# Mutating a nanobody against a Crp/Fnr family regulator

A tryptophan at the very end of the target chain is the most distinctive residue of the site studied here. The target is a Crp/Fnr family transcriptional regulator from Bacteroidota, possibly a single domain of it, and the binder is a 120-residue nanobody. All structures and binding outcomes below come from computational prediction rather than measurement.

Target sequence: MNTSEFLKQMNSYYPLSEETISAIMAICSEEHYQKNELLLESGSMARYYYFIQSGLIGYYTTDEEGSSIYKIFFEEHSFVASTSAIIKNEPSDFNIIALEDCSVIKYPVKAFRELLEKYHDLALFHIRYLEKTGW

Starting nanobody: EVQLVESGGGLVQAGGSLRLSCAASGFTVRYYNMYWYRQAPGKEREWVAAITSSGRTHYADSVKGRFTISRDNSKNTVYLQMNSLKPEDTAVYYCNVRSRDGGDDYKPYWGQGTQVTVSS

Predicted starting complex, target first:
Amino acid sequence: MNTSEFLKQMNSYYPLSEETISAIMAICSEEHYQKNELLLESGSMARYYYFIQSGLIGYYTTDEEGSSIYKIFFEEHSFVASTSAIIKNEPSDFNIIALEDCSVIKYPVKAFRELLEKYHDLALFHIRYLEKTGW
Amino acid sequence: EVQLVESGGGLVQAGGSLRLSCAASGFTVRYYNMYWYRQAPGKEREWVAAITSSGRTHYADSVKGRFTISRDNSKNTVYLQMNSLKPEDTAVYYCNVRSRDGGDDYKPYWGQGTQVTVSS
Repeated sequence: MNTSEFLKQMNSYYPLSEETISAIMAICSEEHYQKNELLLESGSMARYYYFIQSGLIGYYTTDEEGSSIYKIFFEEHSFVASTSAIIKNEPSDFNIIALEDCSVIKYPVKAFRELLEKYHDLALFHIRYLEKTGW
Repeated sequence: EVQLVESGGGLVQAGGSLRLSCAASGFTVRYYNMYWYRQAPGKEREWVAAITSSGRTHYADSVKGRFTISRDNSKNTVYLQMNSLKPEDTAVYYCNVRSRDGGDDYKPYWGQGTQVTVSS
């Protein structure tokens, strides 16, 4: 599993120690999704965070007629998740889909939260990630 | 202030072509994903096309092969070339950009729209 871009992006939010990096890598796995596969279906609990190594991922909802209403697209080296569903502990109100064949790094919400309680630098990374604005 | 101004709409016969423009100000289009949406009377606004900051393009199934999104970074402008138009393409077309506002919230910025009417 090539993790160099994942760690580069994590460090861009807040510098992580070697100990923290080792802990994060222990809960990560590499996953592949084919074009049009869902990473998360609307109405499901969100149990994972994702980092895009390659491909394109989108968030969308579906209207009553079955048409997709896309909210946003994410390119390589972006973190994606239904963060609102994770924070609220509620089902996601949108889908996460692979718009191309994708390779991602995937890590469980529960395990990640346990690490946030142990590693202060990781907690600061997570705060900065949640606070980032686009302008 | 972020502003998006669409132009280029009009009345066209089925099979015809139109090119829409979206002039942007208050941000640099090169660094953002840019989108076209449309809204037909009585329907919800639907996504049509996207161009990512890296220049990748994506299209709704209903327009693939007929529509092309592009941009001119020197003019800070996004385009939608619409070929082989059908009456079902009749809608107000909106340019869109989104900025992350925290968590999963992405604040949308919309233009005022440009009407496209395709007669049979």

Residues are numbered sequentially along each chain, without an antibody numbering scheme. In the starting model, the tryptophan, W135, is surrounded by the binder's V2, F27, Y32, V97, S99 and Y109. The target strand from I69 to F74 offers backbone hydrogen bonds and nonpolar side chains, while an acidic patch of E75, E76 and E100 faces the binder's CDR2 loop. Each variant is made from, and compared with, the best design so far, called the reference.

## A50Y/S99L

The model suggests that A50Y/S99L leaves affinity for the target far lower than before. In the reference, A50 of CDR2 rests against the target's F73, and S99 of CDR3 hydrogen bonds to W135 and the backbone of G134. The variant has no reliable bound pose, so its contacts cannot be read. Tyrosine may crowd F73, and leucine has no hydroxyl with which to keep the serine's bonds. Either change could be responsible.

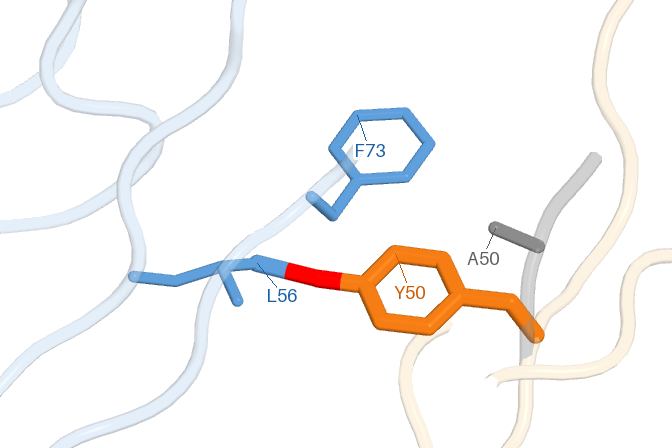
A50Y beside the target's L56 and F73, with the old side chain gray, the new one orange and target residues blue, as in all close-ups. Throughout, dashed lines are the polar contacts of just the one model drawn; the text goes by what most predictions agree on, which may be fewer bonds.

## R56Y/S99F

With R56Y/S99F, the binder is predicted to bind much less tightly. R56 of CDR2 forms salt bridges with the target's E76 and E100, which a neutral tyrosine cannot replace. Phenylalanine meanwhile puts a bulky ring where S99 makes polar contacts. The model finds no convincing placement, plausibly because both regions are disturbed.

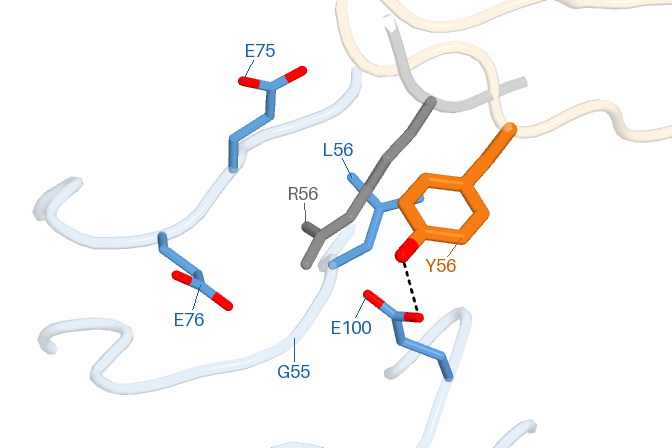
R56Y with the target's L56, E75, E76 and E100.

## S99N/G103Y/D104G/Y106F

Evaluating S99N/G103Y/D104G/Y106F computationally suggests far better binding, and this variant becomes the reference. All four mutations lie in CDR3. N99 keeps the hydrogen bond to the target's G134 backbone and still lies against W135, though it no longer bonds to the tryptophan. F106 contacts the target's I72 and F74 as the tyrosine did, so the hydroxyl seems dispensable.

The larger change is in the middle of the loop. D104 gives up its hydrogen bonds to the target's T83 and S84, and position 103, which only grazed T83, finds a new partner. Both Y103 and G104 now make backbone hydrogen bonds with the target's L130, while the binder's R100 gains contact with K132. Glycine's flexibility may let the loop settle against this C-terminal segment, but no single mutation can be credited.

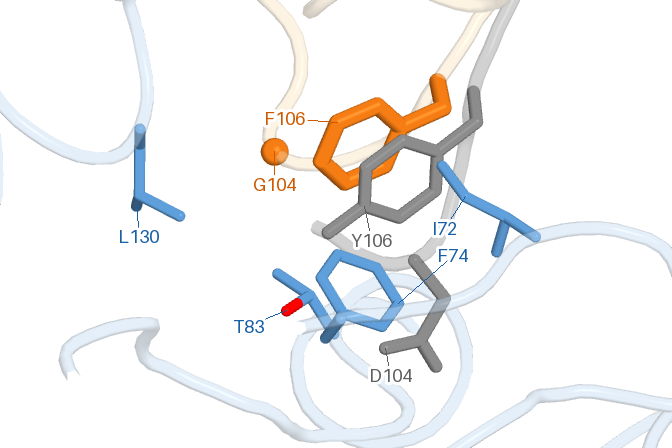
D104G and Y106F, with the two binders superimposed, beside the target's I72, F74, T83 and L130.

## Y35V/R56K

For Y35V/R56K, the prediction is much weaker binding, with no dependable pose. The binder's Y35 lies against the target's I72 and F73 and hydrogen bonds to the F73 backbone. Valine is shorter and cannot make that side-chain bond. R56 in this reference bridges E75, E76 and E100 and touches the target's L56. Lysine keeps the charge, but its compact amino group may span these carboxylates less well than arginine's broad guanidinium.

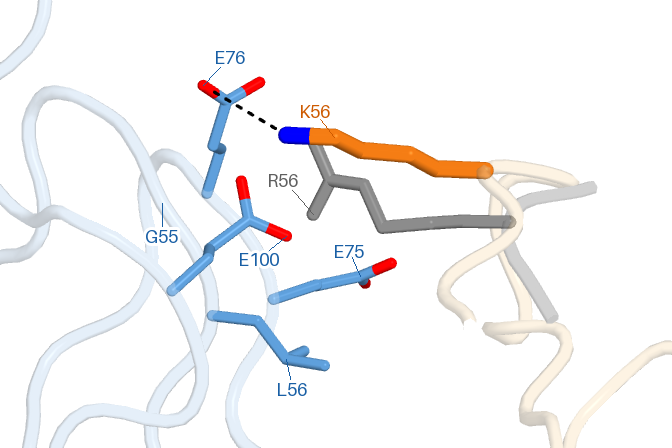
R56K with the target's L56, E75, E76 and E100.

## F27S/D105E

The model suggests that F27S/D105E lowers affinity sharply. Here a pose is obtained, but it has shifted. F27 of CDR1 lies against the target's W135, whereas S27 makes no lasting contact. In CDR3, E105 reaches the target's S84, which D105 only brushes.

New hydrogen bonds appear from the binder's N99, R100 and D101 to the target's K132, S78 and Y13 respectively, while R56 loses its close packing with L56 and E100. Removing an aromatic neighbor of W135 is a plausible cause of the decline. New hydrogen bonds alone evidently do not guarantee a better prediction.

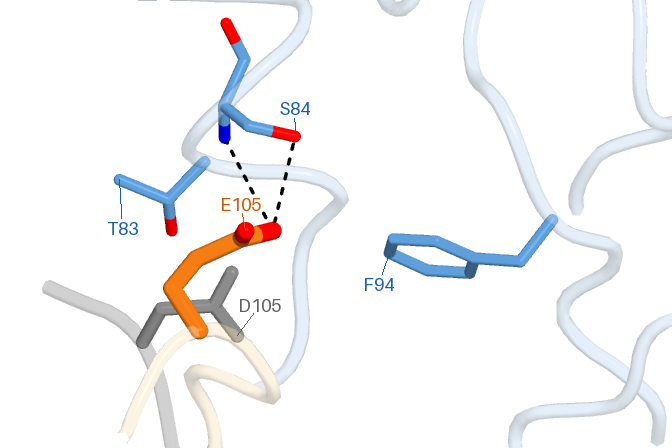
D105E with the target's T83, S84 and F94.

## F27T/H58F/N99R/F106K

With F27T/H58F/N99R/F106K, the binder is expected to bind far less tightly, and the model cannot place it with confidence. Around the target's W135, threonine removes the ring of F27 and a long arginine replaces N99. H58 of CDR2, which contacts the target's L56 and F73, loses its polar nitrogens. Lysine brings a charge to where F106 meets the nonpolar I72 and F74. With so many contacts altered, the individual costs remain unknown.

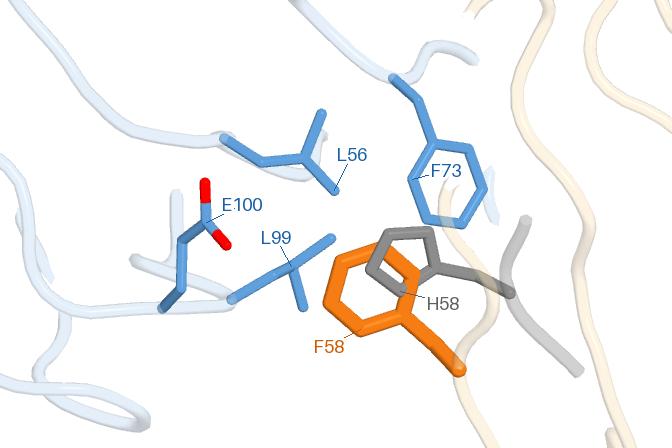
H58F with the target's L56, F73, L99 and E100.

## T52R/N99D

Modelling T52R/N99D suggests much poorer binding and yields no trustworthy pose. T52 of CDR2 touches and hydrogen bonds to the target's E75. Arginine looks attractive beside a glutamate, but may be too long for a position already in direct contact. Aspartate matches N99 in size, yet lacks the amide group that can donate a hydrogen bond to the G134 backbone.

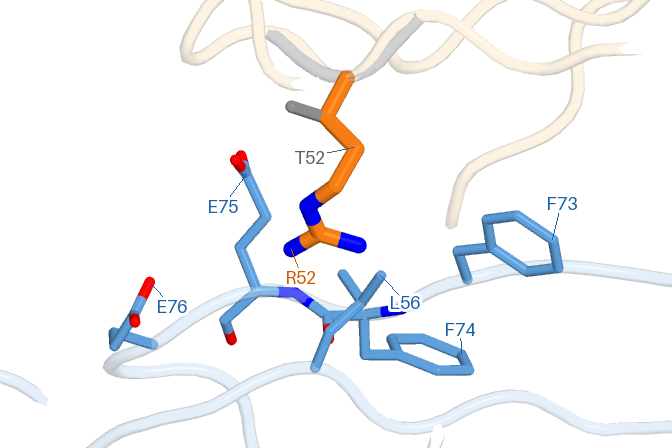
T52R, overlaid on the reference pose, with the target's F73, F74, E75 and E76.

## N99S/R100H

For N99S/R100H, the computed verdict is far worse, and the binding mode is unresolved. R100 of CDR3 lies along the target's Y129 and K132, hydrogen bonds to the Y129 backbone, and bonds through its own backbone to T133. Histidine has less reach and is usually uncharged. Since serine at 99 is compatible with the starting pose, R100H is the likelier culprit, although the remodelled loop might also depend on asparagine.

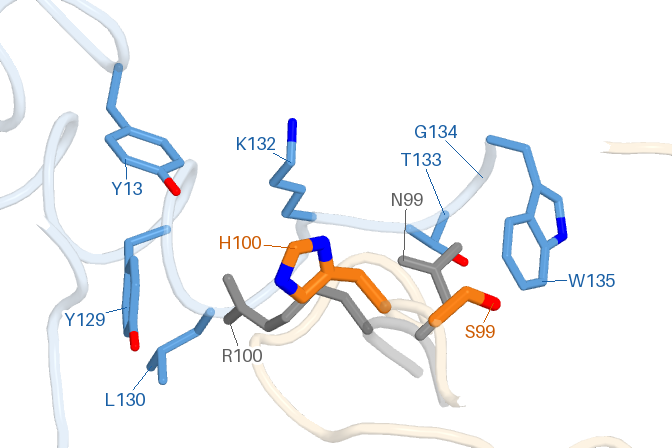
R100H and N99S, overlaid on the reference pose, with the target's Y129, K132, T133, G134 and W135.

## R56K/N99I

The model suggests that R56K/N99I leaves affinity far below that of the reference, with no settled pose. Lysine again replaces the arginine that spans the target's acidic patch. Isoleucine could in principle lie against W135, but its branched, nonpolar side chain cannot reproduce the polar contact of N99 with G134. Because R56K has a different partner here, suspicion of it grows, though it is still not isolated.

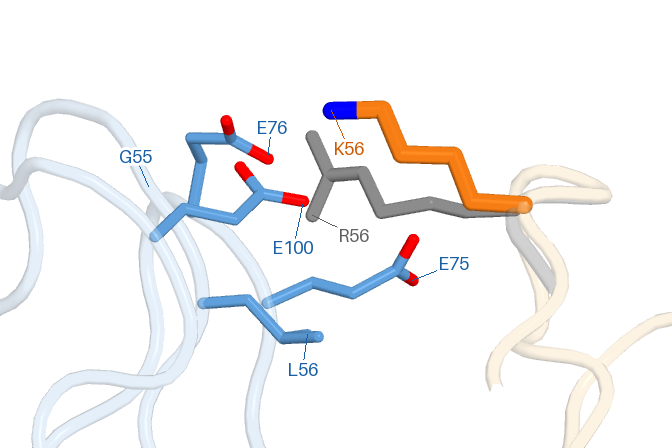
R56K, overlaid on the reference pose, with the target's L56, E75, E76 and E100.

## R56K/R100M/G102K/G104R

With R56K/R100M/G102K/G104R, predicted binding is much weaker, and no credible complex emerges. Besides altering R56, this variant replaces the polar tip of R100 with methionine's nonpolar one. The binder's G102 and G104 make backbone hydrogen bonds with the target's K132 and L130, respectively. Long, charged side chains may restrict the loop shape that allows these bonds, and K102 could also repel K132.

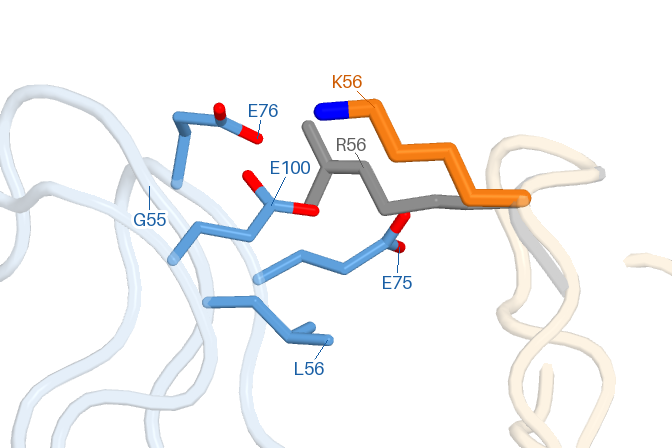
R56K, overlaid on the reference pose, near the target's G55, L56, E75, E76 and E100.

## F27M/Y32L/N99Y/R100G

The calculation for F27M/Y32L/N99Y/R100G points to far poorer binding, leaving the nanobody's position uncertain. F27 and Y32 of CDR1, like N99, contact the target's W135. The CDR1 replacements remain hydrophobic but lack flat rings, while tyrosine adds bulk at 99. Glycine removes the side chain that R100 lays along Y129 and K132. Together, these changes probably dismantle the hold on the target's C-terminus.

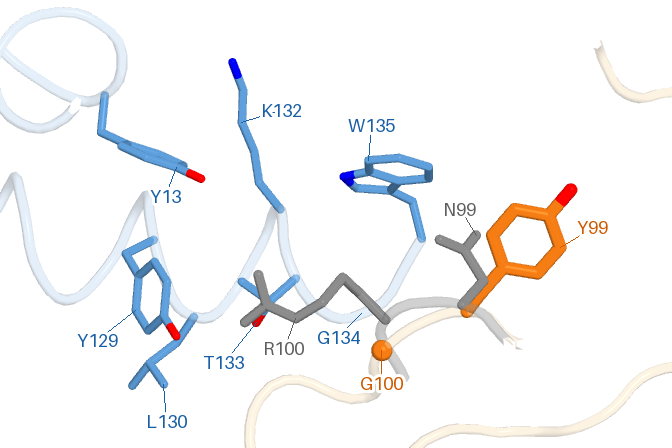
R100G and N99Y with the target's Y129, K132, T133, G134 and W135.

## R100M/G104Y

For R100M/G104Y, the prediction is a large loss of binding, without an interpretable pose. Methionine retains much of arginine's length but cannot replace its hydrogen bond to the target's Y129 backbone. Tyrosine adds a large ring where G104 approaches L130. Position 104 accepts aspartate in the starting design, so any need for glycine would belong to the remodelled loop.

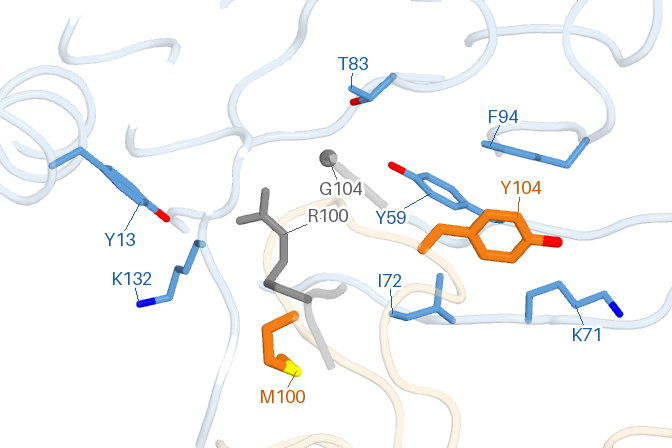
G104Y and R100M, overlaid on the reference pose, with the target's K71, I72, T83, F94 and K132.

## R98K/N99I/R100Y/F106L

The model suggests that R98K/N99I/R100Y/F106L greatly reduces affinity, and it offers no firm placement. R98 of CDR3 lies against the target's K71 and I72 and hydrogen bonds to the K71 backbone, a role lysine could plausibly fill. The other mutations remove the amide of N99, the guanidinium of R100 and the ring that F106 presents to I72 and F74. The result therefore says little about lysine at 98.

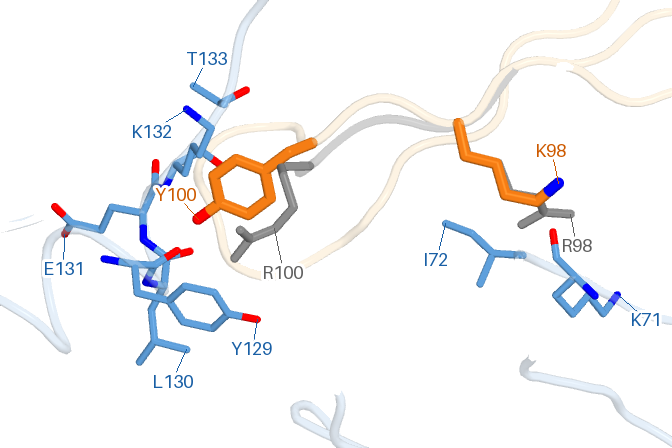
R100Y and R98K, overlaid on the reference pose, with the target's K71, I72, Y129 and K132.

## R98F/D101S

With R98F/D101S, the binder is predicted to bind more tightly, and both mutations pass into the reference. F98 gives up the hydrogen bond to the target's K71 and lies against Y70 and I72, a surface suited to a nonpolar ring. S101, like the aspartate before it, scarcely touches the target.

Elsewhere, the binder's Y32 and N99 gain hydrogen bonds to the W135 backbone. Its Y37 and W47 lose contacts with Y70, and its E44 is no longer close to the like-charged E64 of the target. The gain could reflect packing at 98 or an indirect adjustment of the loop.

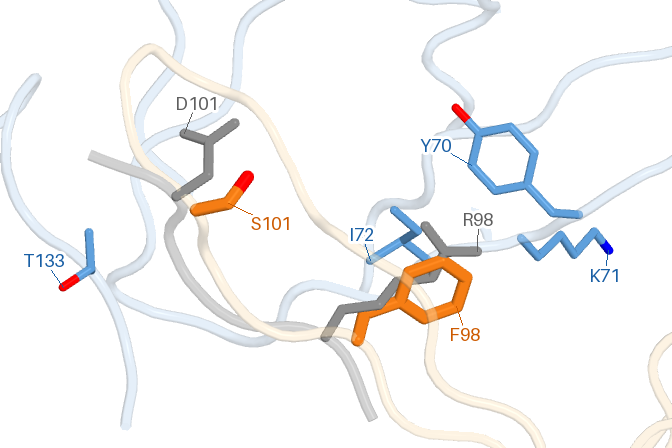
R98F and D101S with the target's Y70, K71, I72 and T133.

## Y31S/F98K

Modelling Y31S/F98K suggests better binding, and this variant becomes the reference. Neither tyrosine nor serine at CDR1 position 31 makes sustained contact with the target. K98 keeps the contacts with Y70 and I72 and restores the hydrogen bond to the K71 backbone, while the binder's T52 gains contact with F73.

Lysine seems to combine a nonpolar stem with a hydrogen-bonding tip, although an indirect contribution from Y31S cannot be excluded. Arginine offers similar chemistry, and the contacts do not establish why lysine might be preferable. The earlier variant containing K98 probably suffers from its other mutations.

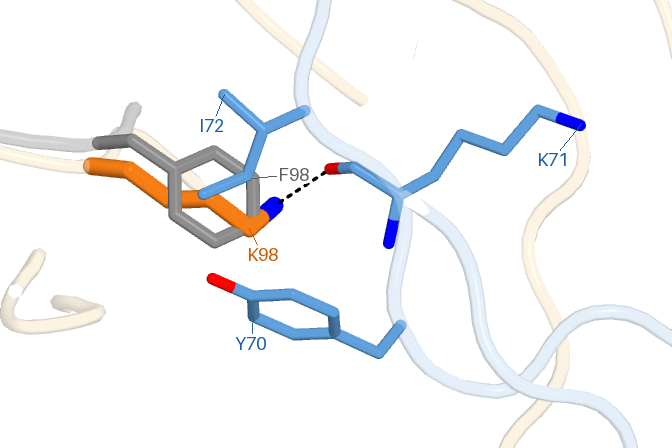
F98K with the target's Y70, K71 and I72.

## What the predictions favor

The best design overall carries Y31S, R98K, S99N, D101S, G103Y, D104G and Y106F relative to the start. Its predicted binding is far better, and its interface is modelled with confidence.

Final nanobody: EVQLVESGGGLVQAGGSLRLSCAASGFTVRSYNMYWYRQAPGKEREWVAAITSSGRTHYADSVKGRFTISRDNSKNTVYLQMNSLKPEDTAVYYCNVKNRSGYGDFKPYWGQGTQVTVSS

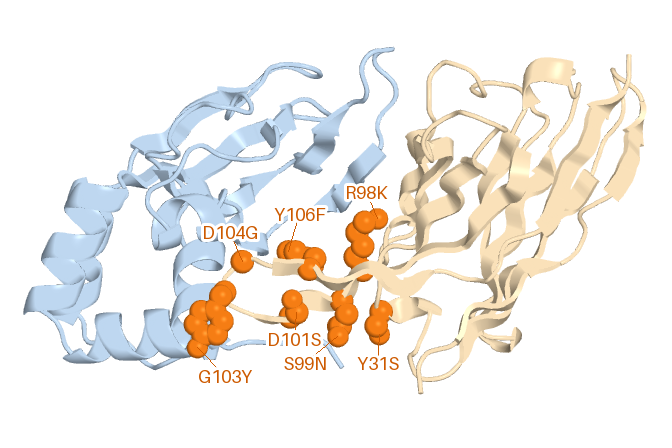
The final complex, with the target pale blue, the binder pale orange and side chains that differ from the start shown as orange spheres.

Because mutations are always made in groups, the preferences at individual positions are inferences. At the target's C-terminus, the predictions favor aromatic binder residues at 27, 32 and 109 around W135, a small polar residue such as asparagine at 99, and arginine at 100 along Y129 to G134. They also favor a loop with glycines at 102 and 104 flanking Y103, which bonds to the L130 backbone and contacts I87.

Along the target's strand, the favored binder has Y35 bonded to the F73 backbone, a small A50 beside the F73 ring, and an aromatic residue at 106 against I72 and F74. Position 98 accepts several side chains able to lie against I72, with lysine in the best design. At the acidic patch, the preferred arrangement has T52 and S54 hydrogen bonding to E75 and arginine at 56 spanning the glutamates.

The changes to avoid, on these predictions, are bulky or charged residues at 99, loss of the rings around W135, large side chains at 50, 52, 102 or 104, and replacement of R56 or R100, even by residues that seem similar.